# A nanobody against a bacterial UspA domain-containing protein

## The starting design and its footing

The target is a bacterial UspA domain-containing protein, possibly a single domain of it, and the binder is a 123-residue nanobody. All structures and outcomes here are predicted by a model, and none has been measured.

Target sequence: MDENKILLPYNFTDMDKKALEFICRTYVNHDDVSVTVFHAYSPVPDIDVSKSSVMEKMSSNLHYLRRQVIDQESRMIEIKQYLLSEGFKDSRVNYLYLPKKKDIAREIIQLARDERYHTIVLSRSGTVTSFFIPSVFNKVVTTLKNVTITIIT

Starting nanobody: QVQLQESGGGLVQAGGSLRLSCTASGRTFSDIGMGWFRQAPGKDREFVAAISRNGDSTDNAGSVKGRFTISRDNAKNTVYLQMNSLKPEDTAVYYCAATYGILLNTRLSYSYWGQGTQVTVSS

The two are predicted to dock like this:
Amino acid sequence: MDENKILLPYNFTDMDKKALEFICRTYVNHDDVSVTVFHAYSPVPDIDVSKSSVMEKMSSNLHYLRRQVIDQESRMIEIKQYLLSEGFKDSRVNYLYLPKKKDIAREIIQLARDERYHTIVLSRSGTVTSFFIPSVFNKVVTTLKNVTITIIT
Amino acid sequence: QVQLQESGGGLVQAGGSLRLSCTASGRTFSDIGMGWFRQAPGKDREFVAAISRNGDSTDNAGSVKGRFTISRDNAKNTVYLQMNSLKPEDTAVYYCAATYGILLNTRLSYSYWGQGTQVTVSS
Repeated sequence: MDENKILLPYNFTDMDKKALEFICRTYVNHDDVSVTVFHAYSPVPDIDVSKSSVMEKMSSNLHYLRRQVIDQESRMIEIKQYLLSEGFKDSRVNYLYLPKKKDIAREIIQLARDERYHTIVLSRSGTVTSFFIPSVFNKVVTTLKNVTITIIT
Repeated sequence: QVQLQESGGGLVQAGGSLRLSCTASGRTFSDIGMGWFRQAPGKDREFVAAISRNGDSTDNAGSVKGRFTISRDNAKNTVYLQMNSLKPEDTAVYYCAATYGILLNTRLSYSYWGQGTQVTVSS
């Protein structure tokens, strides 16, 4: 019997933090449950900057952007360490830090199918006047079959 | 999920060479960075070498730089560690590991591990 695999798309928001806390409260004592935290980062363009002074200014901006991508991965490691400190064993926690391709809903759907996640935990956006942000939630809910979707509001 | 299987370990004389292989199954191999770690008895698991998910860059620990070469063959879903000029200090269990991150030289970024293969270098 396959273990229960949870996918948590994570965008470093306060609502994502609440989703992480929910996962800890609910699943830490279930040894058959694993958690994968997923972030799709914006890739930095690979531009040859060695040939001009305009390109040298781009080089400083590109180095800054590359540092930001690295700093964000350190935050994923902190999330993994948080889950371990709450009681998850190392074998039950991982993260995915992948370049964003087209859109996040498509990435979530592909991951759920290819890696056979049983549960997807989604957090609501911070928009006060909106019940749901429709693009991600609607695509995931209408596309995936036989997957539990938990929404954190 | 990624499953990893190491092979190619064994006993070798100092100054000799050995090639470790690690075959990955499950997730698309081109999405994962690959690393080798080793653990001598009574010591912490230490970084040896890593290769980026597309193979464009590698990193080696200082203690093995110039002697060990990491490579990957995406058609075979396999990463290799070519170990030359082996020393008794290289004796350890060698672990293959996979990450979906871009930080290659920290154990914490790796979530998938093989069971290890023993390398023993005799003087």

Residues are numbered sequentially along each chain, not by an antibody scheme.

The nanobody's CDR3 loop lies across a strand and a helix of the target. Binder Tyr100, Ile102 and Ser111 meet the strand running through target Asn94 to Leu98, while binder Ile102, Leu103 and Leu108 meet the helix bearing target Glu73, Ile77, Lys80 and Gln81. From CDR2, Arg53 reaches the backbone of target Tyr97. Off to one side, binder Gln1 and Arg27 engage an acidic patch at target Asp114 and Glu115.

Each variant is made from the best design so far, called the working design, and compared with it. Edits always name binder residues.

## The base of CDR3 and the neighboring loops

Tyr112, at the base of CDR3, only grazes target Asn94. What does Tyr112Asn do?

Prediction: The variant is far inferior by the score, with no reliable pose. So light a contact does not explain this; the ring may help support the loop.

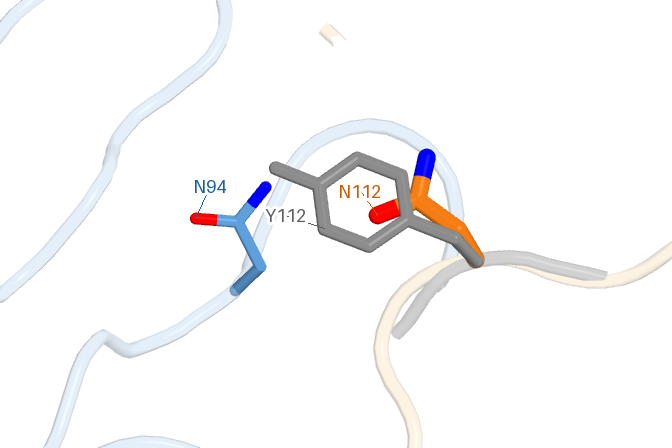
Tyr112Asn is overlaid on the earlier pose near target Asn94, with the old side chain gray, the new one orange and target residues blue. Only one of the repeated predictions is pictured each time, with dashes for its possible hydrogen bonds; the discussion ignores those that don't recur across predictions.

Asp31 in CDR1 brushes target Leu98, and Arg53 hydrogen-bonds to the backbone of target Tyr97. How does Asp31Asn + Arg53Leu fare?

Prediction: The effect is strongly negative, and the model cannot place the binder confidently. Leucine cannot make arginine's side-chain hydrogen bond, though either edit could be responsible.

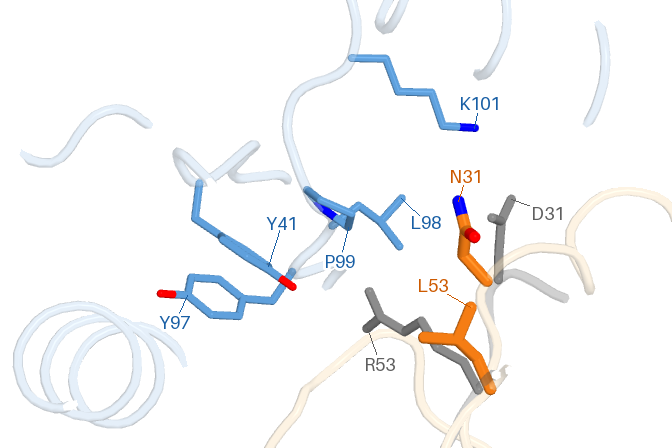
Asp31Asn + Arg53Leu is laid onto the earlier pose beside target Tyr41, Tyr97 and Leu98.

Arg27 in CDR1 forms salt bridges with target Asp114 and Glu115. Leu108 in CDR3 rests on target Ile77 and Gln81, its backbone bonded to Lys80. What follows from Arg27Leu + Leu108Glu?

Prediction: By the score this pair is much inferior, and its pose is uncertain. It removes a charge partner from the acidic patch and puts a charge against the helix, and both could plausibly hurt.

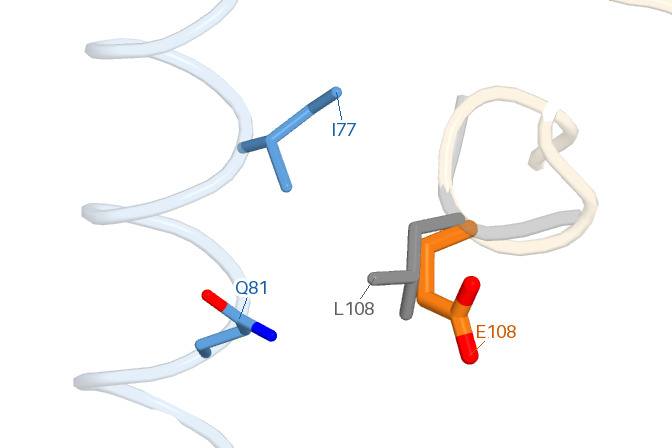
Leu108Glu appears on the earlier pose with target Ile77 and Gln81.

## CDR3 between strand and helix

Tyr100 lies against target Leu96 and Leu98 and shares a backbone hydrogen bond with Tyr97. Leu103 leans on target Glu73 and bonds to it through the binder backbone. Where does Tyr100Asn + Leu103Glu lead?

Prediction: The effect is large and negative, with no settled pose. Asparagine offers the leucines little nonpolar surface, and glutamate may repel Glu73, but the two costs cannot be separated.

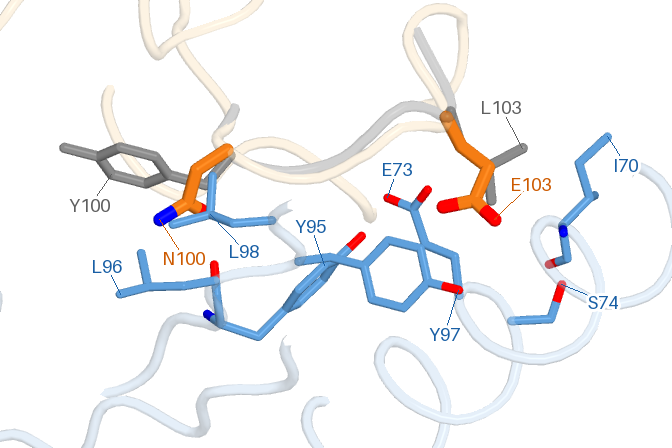
Tyr100Asn + Leu103Glu is overlaid on the earlier pose near target Glu73, Leu96 and Leu98.

Arg107 in CDR3 has no lasting contact with the target. What comes of Arg107Pro?

Prediction: The variant is superior by the score and becomes the working design. Proline makes no lasting contact either, so the interface offers no direct explanation. Its ring restricts the backbone and may hold the loop in a useful shape.

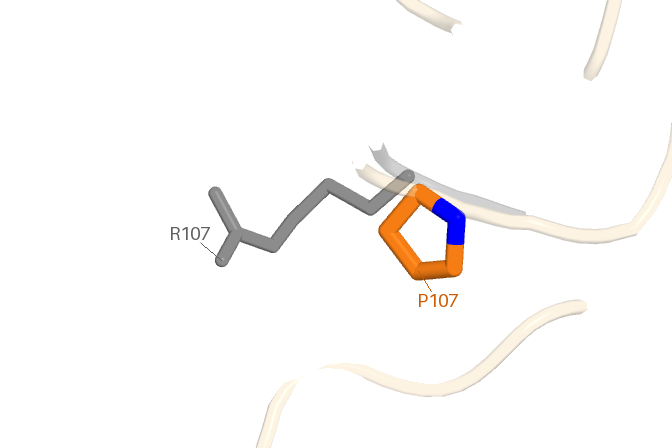
Arg107Pro is shown with no target residue close enough to draw.

Gly101 lightly touches target Glu73, Tyr95 and Tyr97, and Leu103 still sits on Glu73. How does Gly101Arg + Leu103Asn compare?

Prediction: It is far inferior by the score, and no dependable pose emerges. Arginine may be too long for the space glycine occupies, or asparagine may be a poor substitute for leucine's packing.

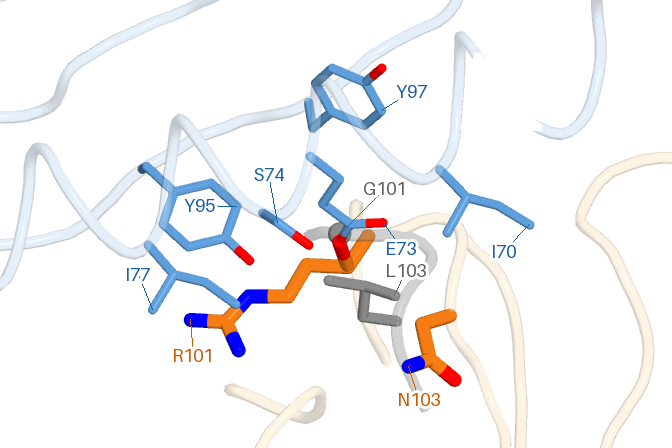
Gly101Arg + Leu103Asn is shown among target Glu73, Ile77, Tyr95 and Tyr97.

Consider Arg27 at the acidic patch together with Leu103 on target Glu73. What is the effect of Arg27Leu + Leu103Ile?

Prediction: It is strongly negative, leaving the pose unresolved. Losing the charge at 27 is a likely cause, although isoleucine, which branches close to the backbone, could also disturb the bond to Glu73.

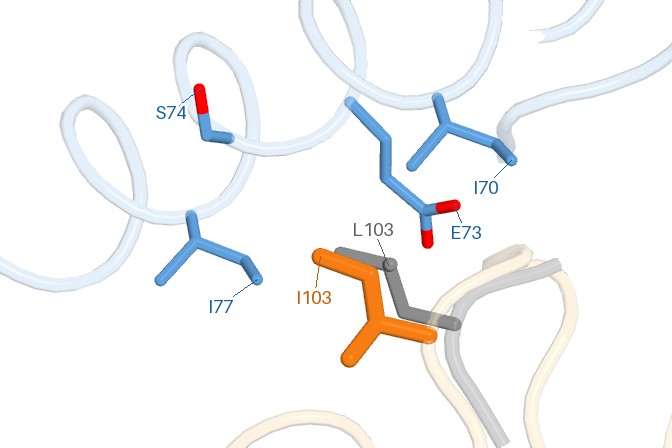
Leu103Ile is laid onto the earlier pose beside target Ile70, Glu73, Ser74 and Ile77.

Tyr100 covers target Leu96 and Leu98 and pairs with the Tyr97 backbone. What happens with Tyr100Val alone?

Prediction: The score marks it as greatly inferior, and the binder has no convincing placement. Valine is nonpolar but short, which suggests that this position needs the reach or flat face of a ring.

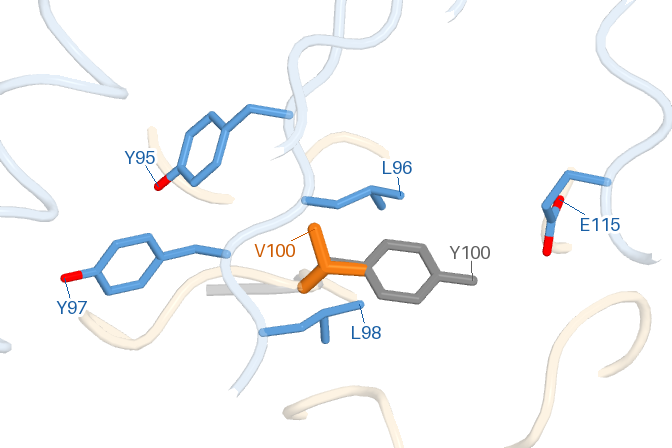
Tyr100Val appears on the earlier pose near target Leu96, Tyr97 and Leu98.

Gly101 has no side chain and only skims target Glu73, Tyr95 and Tyr97. What does Gly101Asn bring?

Prediction: The effect is large and positive, and the edit joins Pro107 in the working design. Asn101 hydrogen-bonds to the backbone of target Tyr95 and Tyr97 and packs against Tyr95. Its amide can both donate and accept hydrogen bonds, which probably suits the strand's exposed backbone.

Other contacts shift too. Binder Ile102 gains packing on target Tyr41, Leu108 on Lys80 and Ser109 on Tyr95. Binder Arg53 and Tyr100 lose their bonds to the Tyr97 backbone, and Tyr112 loses a bond it had formed with target Asn94.

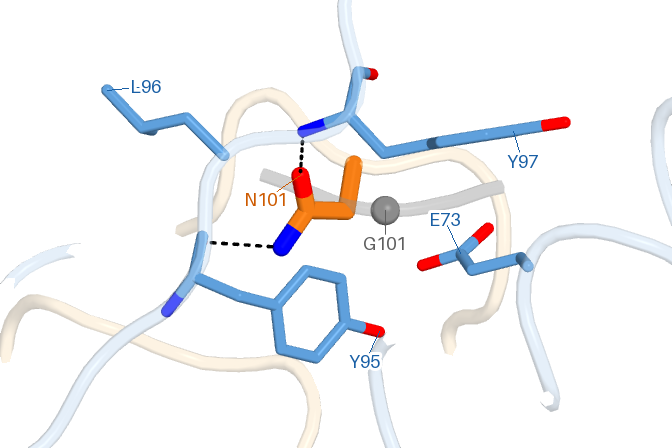
Gly101Asn is shown with target Glu73, Tyr95, Leu96 and Tyr97.

Tyr100 still rests on target Leu96 and Leu98, while Ser111 now just brushes target Asn94 and Tyr95. How does Tyr100Phe + Ser111Ile turn out?

Prediction: Superior by the score, the pair is carried forward. Phe100 keeps the contact with Leu96, though not Leu98, and Ile111 packs on Asn94 and Leu96. Enclosing Leu96 between nonpolar side chains may be the benefit, but neither edit can be credited alone.

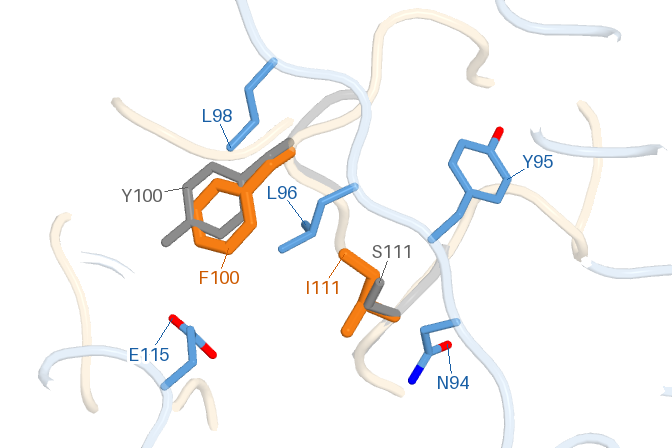
Tyr100Phe + Ser111Ile is shown beside target Asn94, Leu96 and Leu98.

## The flanks of CDR3

In the working design, Tyr112 hydrogen-bonds to target Glu115. What does Tyr112Met change?

Prediction: The effect is negative. Met112 holds no steady contact, and binder Gln1 loses its backbone bonds to target Asp114 and Glu115. Tyrosine's hydroxyl seems to help secure this corner, and its ring may add support that neither methionine nor asparagine supplies.

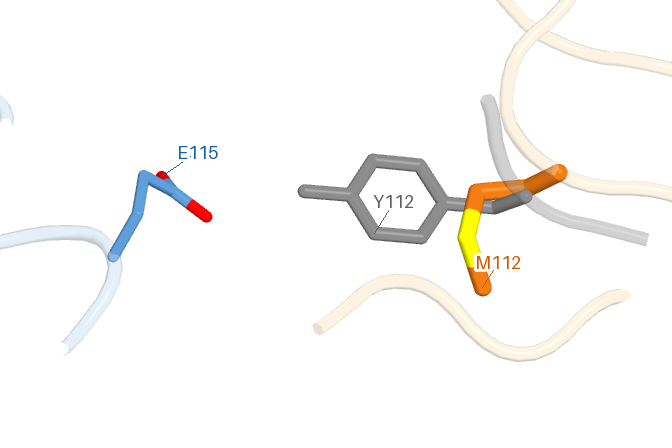
Tyr112Met is shown near target Glu115.

Asn101 bonds to the target strand's backbone, and Tyr110 makes glancing contact with target Lys80 and Asn94. How does Asn101Phe + Tyr110Asn perform?

Prediction: This variant is far inferior by the score and lacks a trustworthy pose. Phenylalanine cannot reproduce the amide's hydrogen bonds, and removing the ring at 110 may add to the loss.

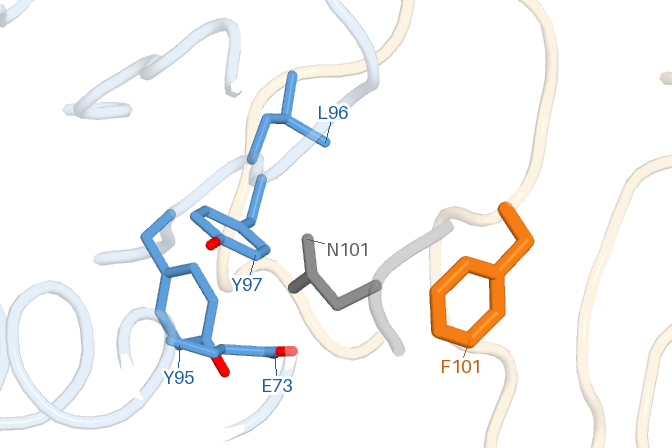
Asn101Phe is overlaid on the earlier pose among target Glu73, Tyr95, Leu96 and Tyr97.

Thr106 sits at the fringe of target Ile77. What results from Thr106Ile?

Prediction: The score rates it inferior. Ile106 still only grazes Ile77, and binder Gln1 loses its backbone bond to target Asp114. The local contacts do not account for the decline.

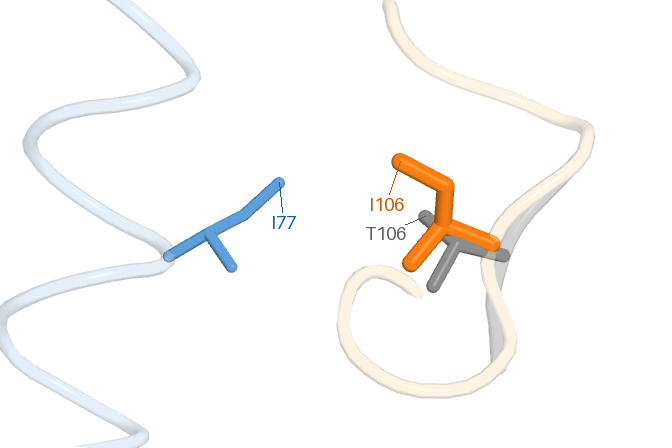
Thr106Ile is shown next to target Ile77.

Ile111 lies against target Asn94 and Leu96. What about Ile111Leu?

Prediction: The effect is essentially neutral, and the working design keeps isoleucine. Leucine packs on the same residues, so this spot apparently accepts either branching pattern.

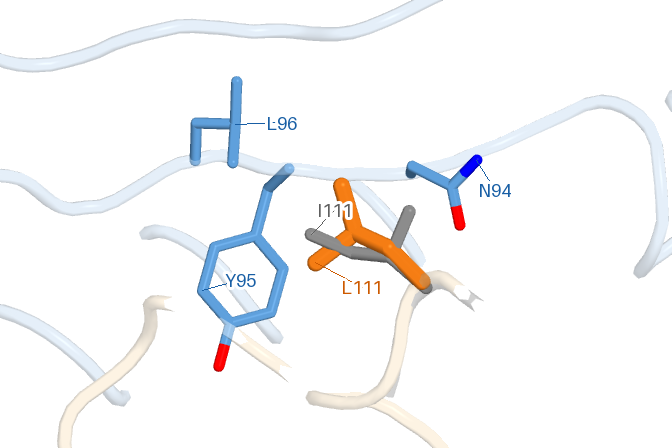
Ile111Leu is shown with target Asn94, Tyr95 and Leu96.

## The acidic patch, the helix and Tyr95

Arg27 now packs on target Asp114 and forms a salt bridge with Glu115. Leu108 rests on target Lys80 and Gln81, with a backbone bond to Lys80. What does Arg27Tyr + Leu108Asp yield?

Prediction: The effect is strongly negative, with no secure pose. Tyrosine cannot form the salt bridge, and aspartate gives up leucine's nonpolar surface, even if Lys80 offers an opposite charge. Either loss might be the cause.

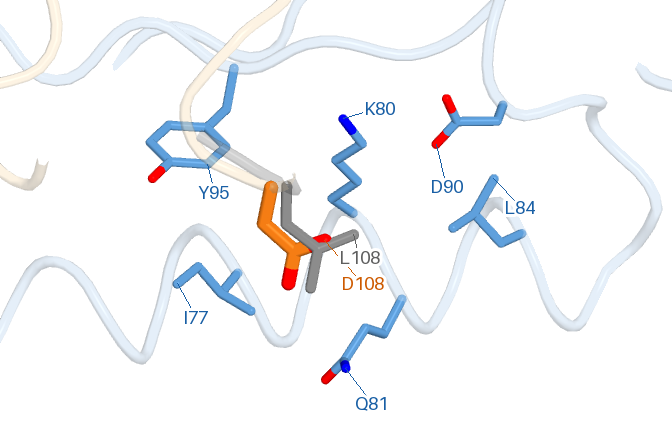
Leu108Asp appears on the earlier pose near target Ile77, Lys80, Gln81 and Leu84.

Ser109 sits against target Tyr95. How does Ser109Trp fare?

Prediction: By the score it is greatly inferior, and the model settles on no pose. Where serine already reaches the target, there is probably no room for tryptophan's double ring.

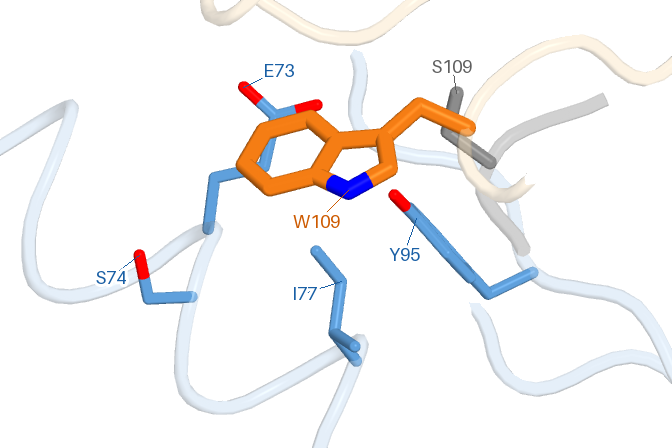
Ser109Trp is shown beside target Glu73, Ser74, Ile77 and Tyr95.

Asn101 packs on target Tyr95 and bonds to the backbone of Tyr95 and Tyr97. What is the outcome of Asn101Leu?

Prediction: The effect is large and negative, and the pose becomes unreliable. Leucine is close to asparagine in size, which points to polarity as the difference. It would cover backbone groups without bonding to them, whereas glycine at least left that space open.

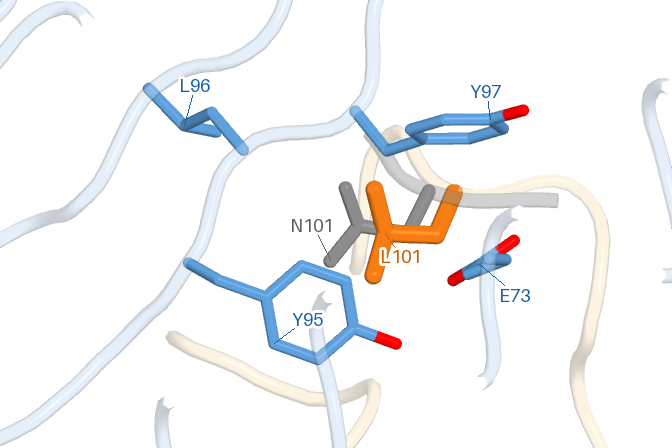
Asn101Leu is laid onto the earlier pose among target Glu73, Tyr95, Leu96 and Tyr97.

## The whole interface

The best design overall carries Tyr100Phe + Gly101Asn + Arg107Pro + Ser111Ile. It is far superior to the start by the score, and its interface is predicted with confidence.

Final nanobody: QVQLQESGGGLVQAGGSLRLSCTASGRTFSDIGMGWFRQAPGKDREFVAAISRNGDSTDNAGSVKGRFTISRDNAKNTVYLQMNSLKPEDTAVYYCAATFNILLNTPLSYIYWGQGTQVTVSS

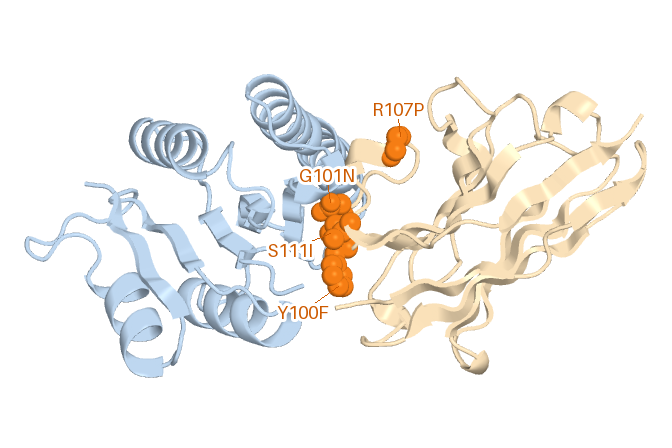
The final complex is shown with the target pale blue, the binder pale orange and the side chains that differ from the start as orange spheres.

## What this target wants from a binder

Along the target strand, the predictions favor asparagine at binder position 101, bonding to the backbone of Tyr95 and Tyr97. They also favor an aromatic ring at 100 and isoleucine or leucine at 111, both against target Leu96, with a small residue at 109 beside Tyr95.

At the helix, the favored design keeps Ile102 and Leu103 with their backbones bonded to target Glu73, and Leu108 on Lys80 and Gln81. Ile102 also packs on target Tyr41 and Tyr97. Proline is preferred to arginine at 107, perhaps for loop shape. At the acidic patch, the design keeps Gln1, a positive Arg27 and a hydrogen-bonding Tyr112. The support for Arg27, Leu103 and Leu108 is less direct, because each was changed only alongside another edit.

The predictions argue against a nonpolar side chain at 101, a short one at 100, great bulk at 109, isoleucine at 106 and replacing Tyr112. More tentatively, they discourage acidic residues at 103 or 108 and removing the charge at 27.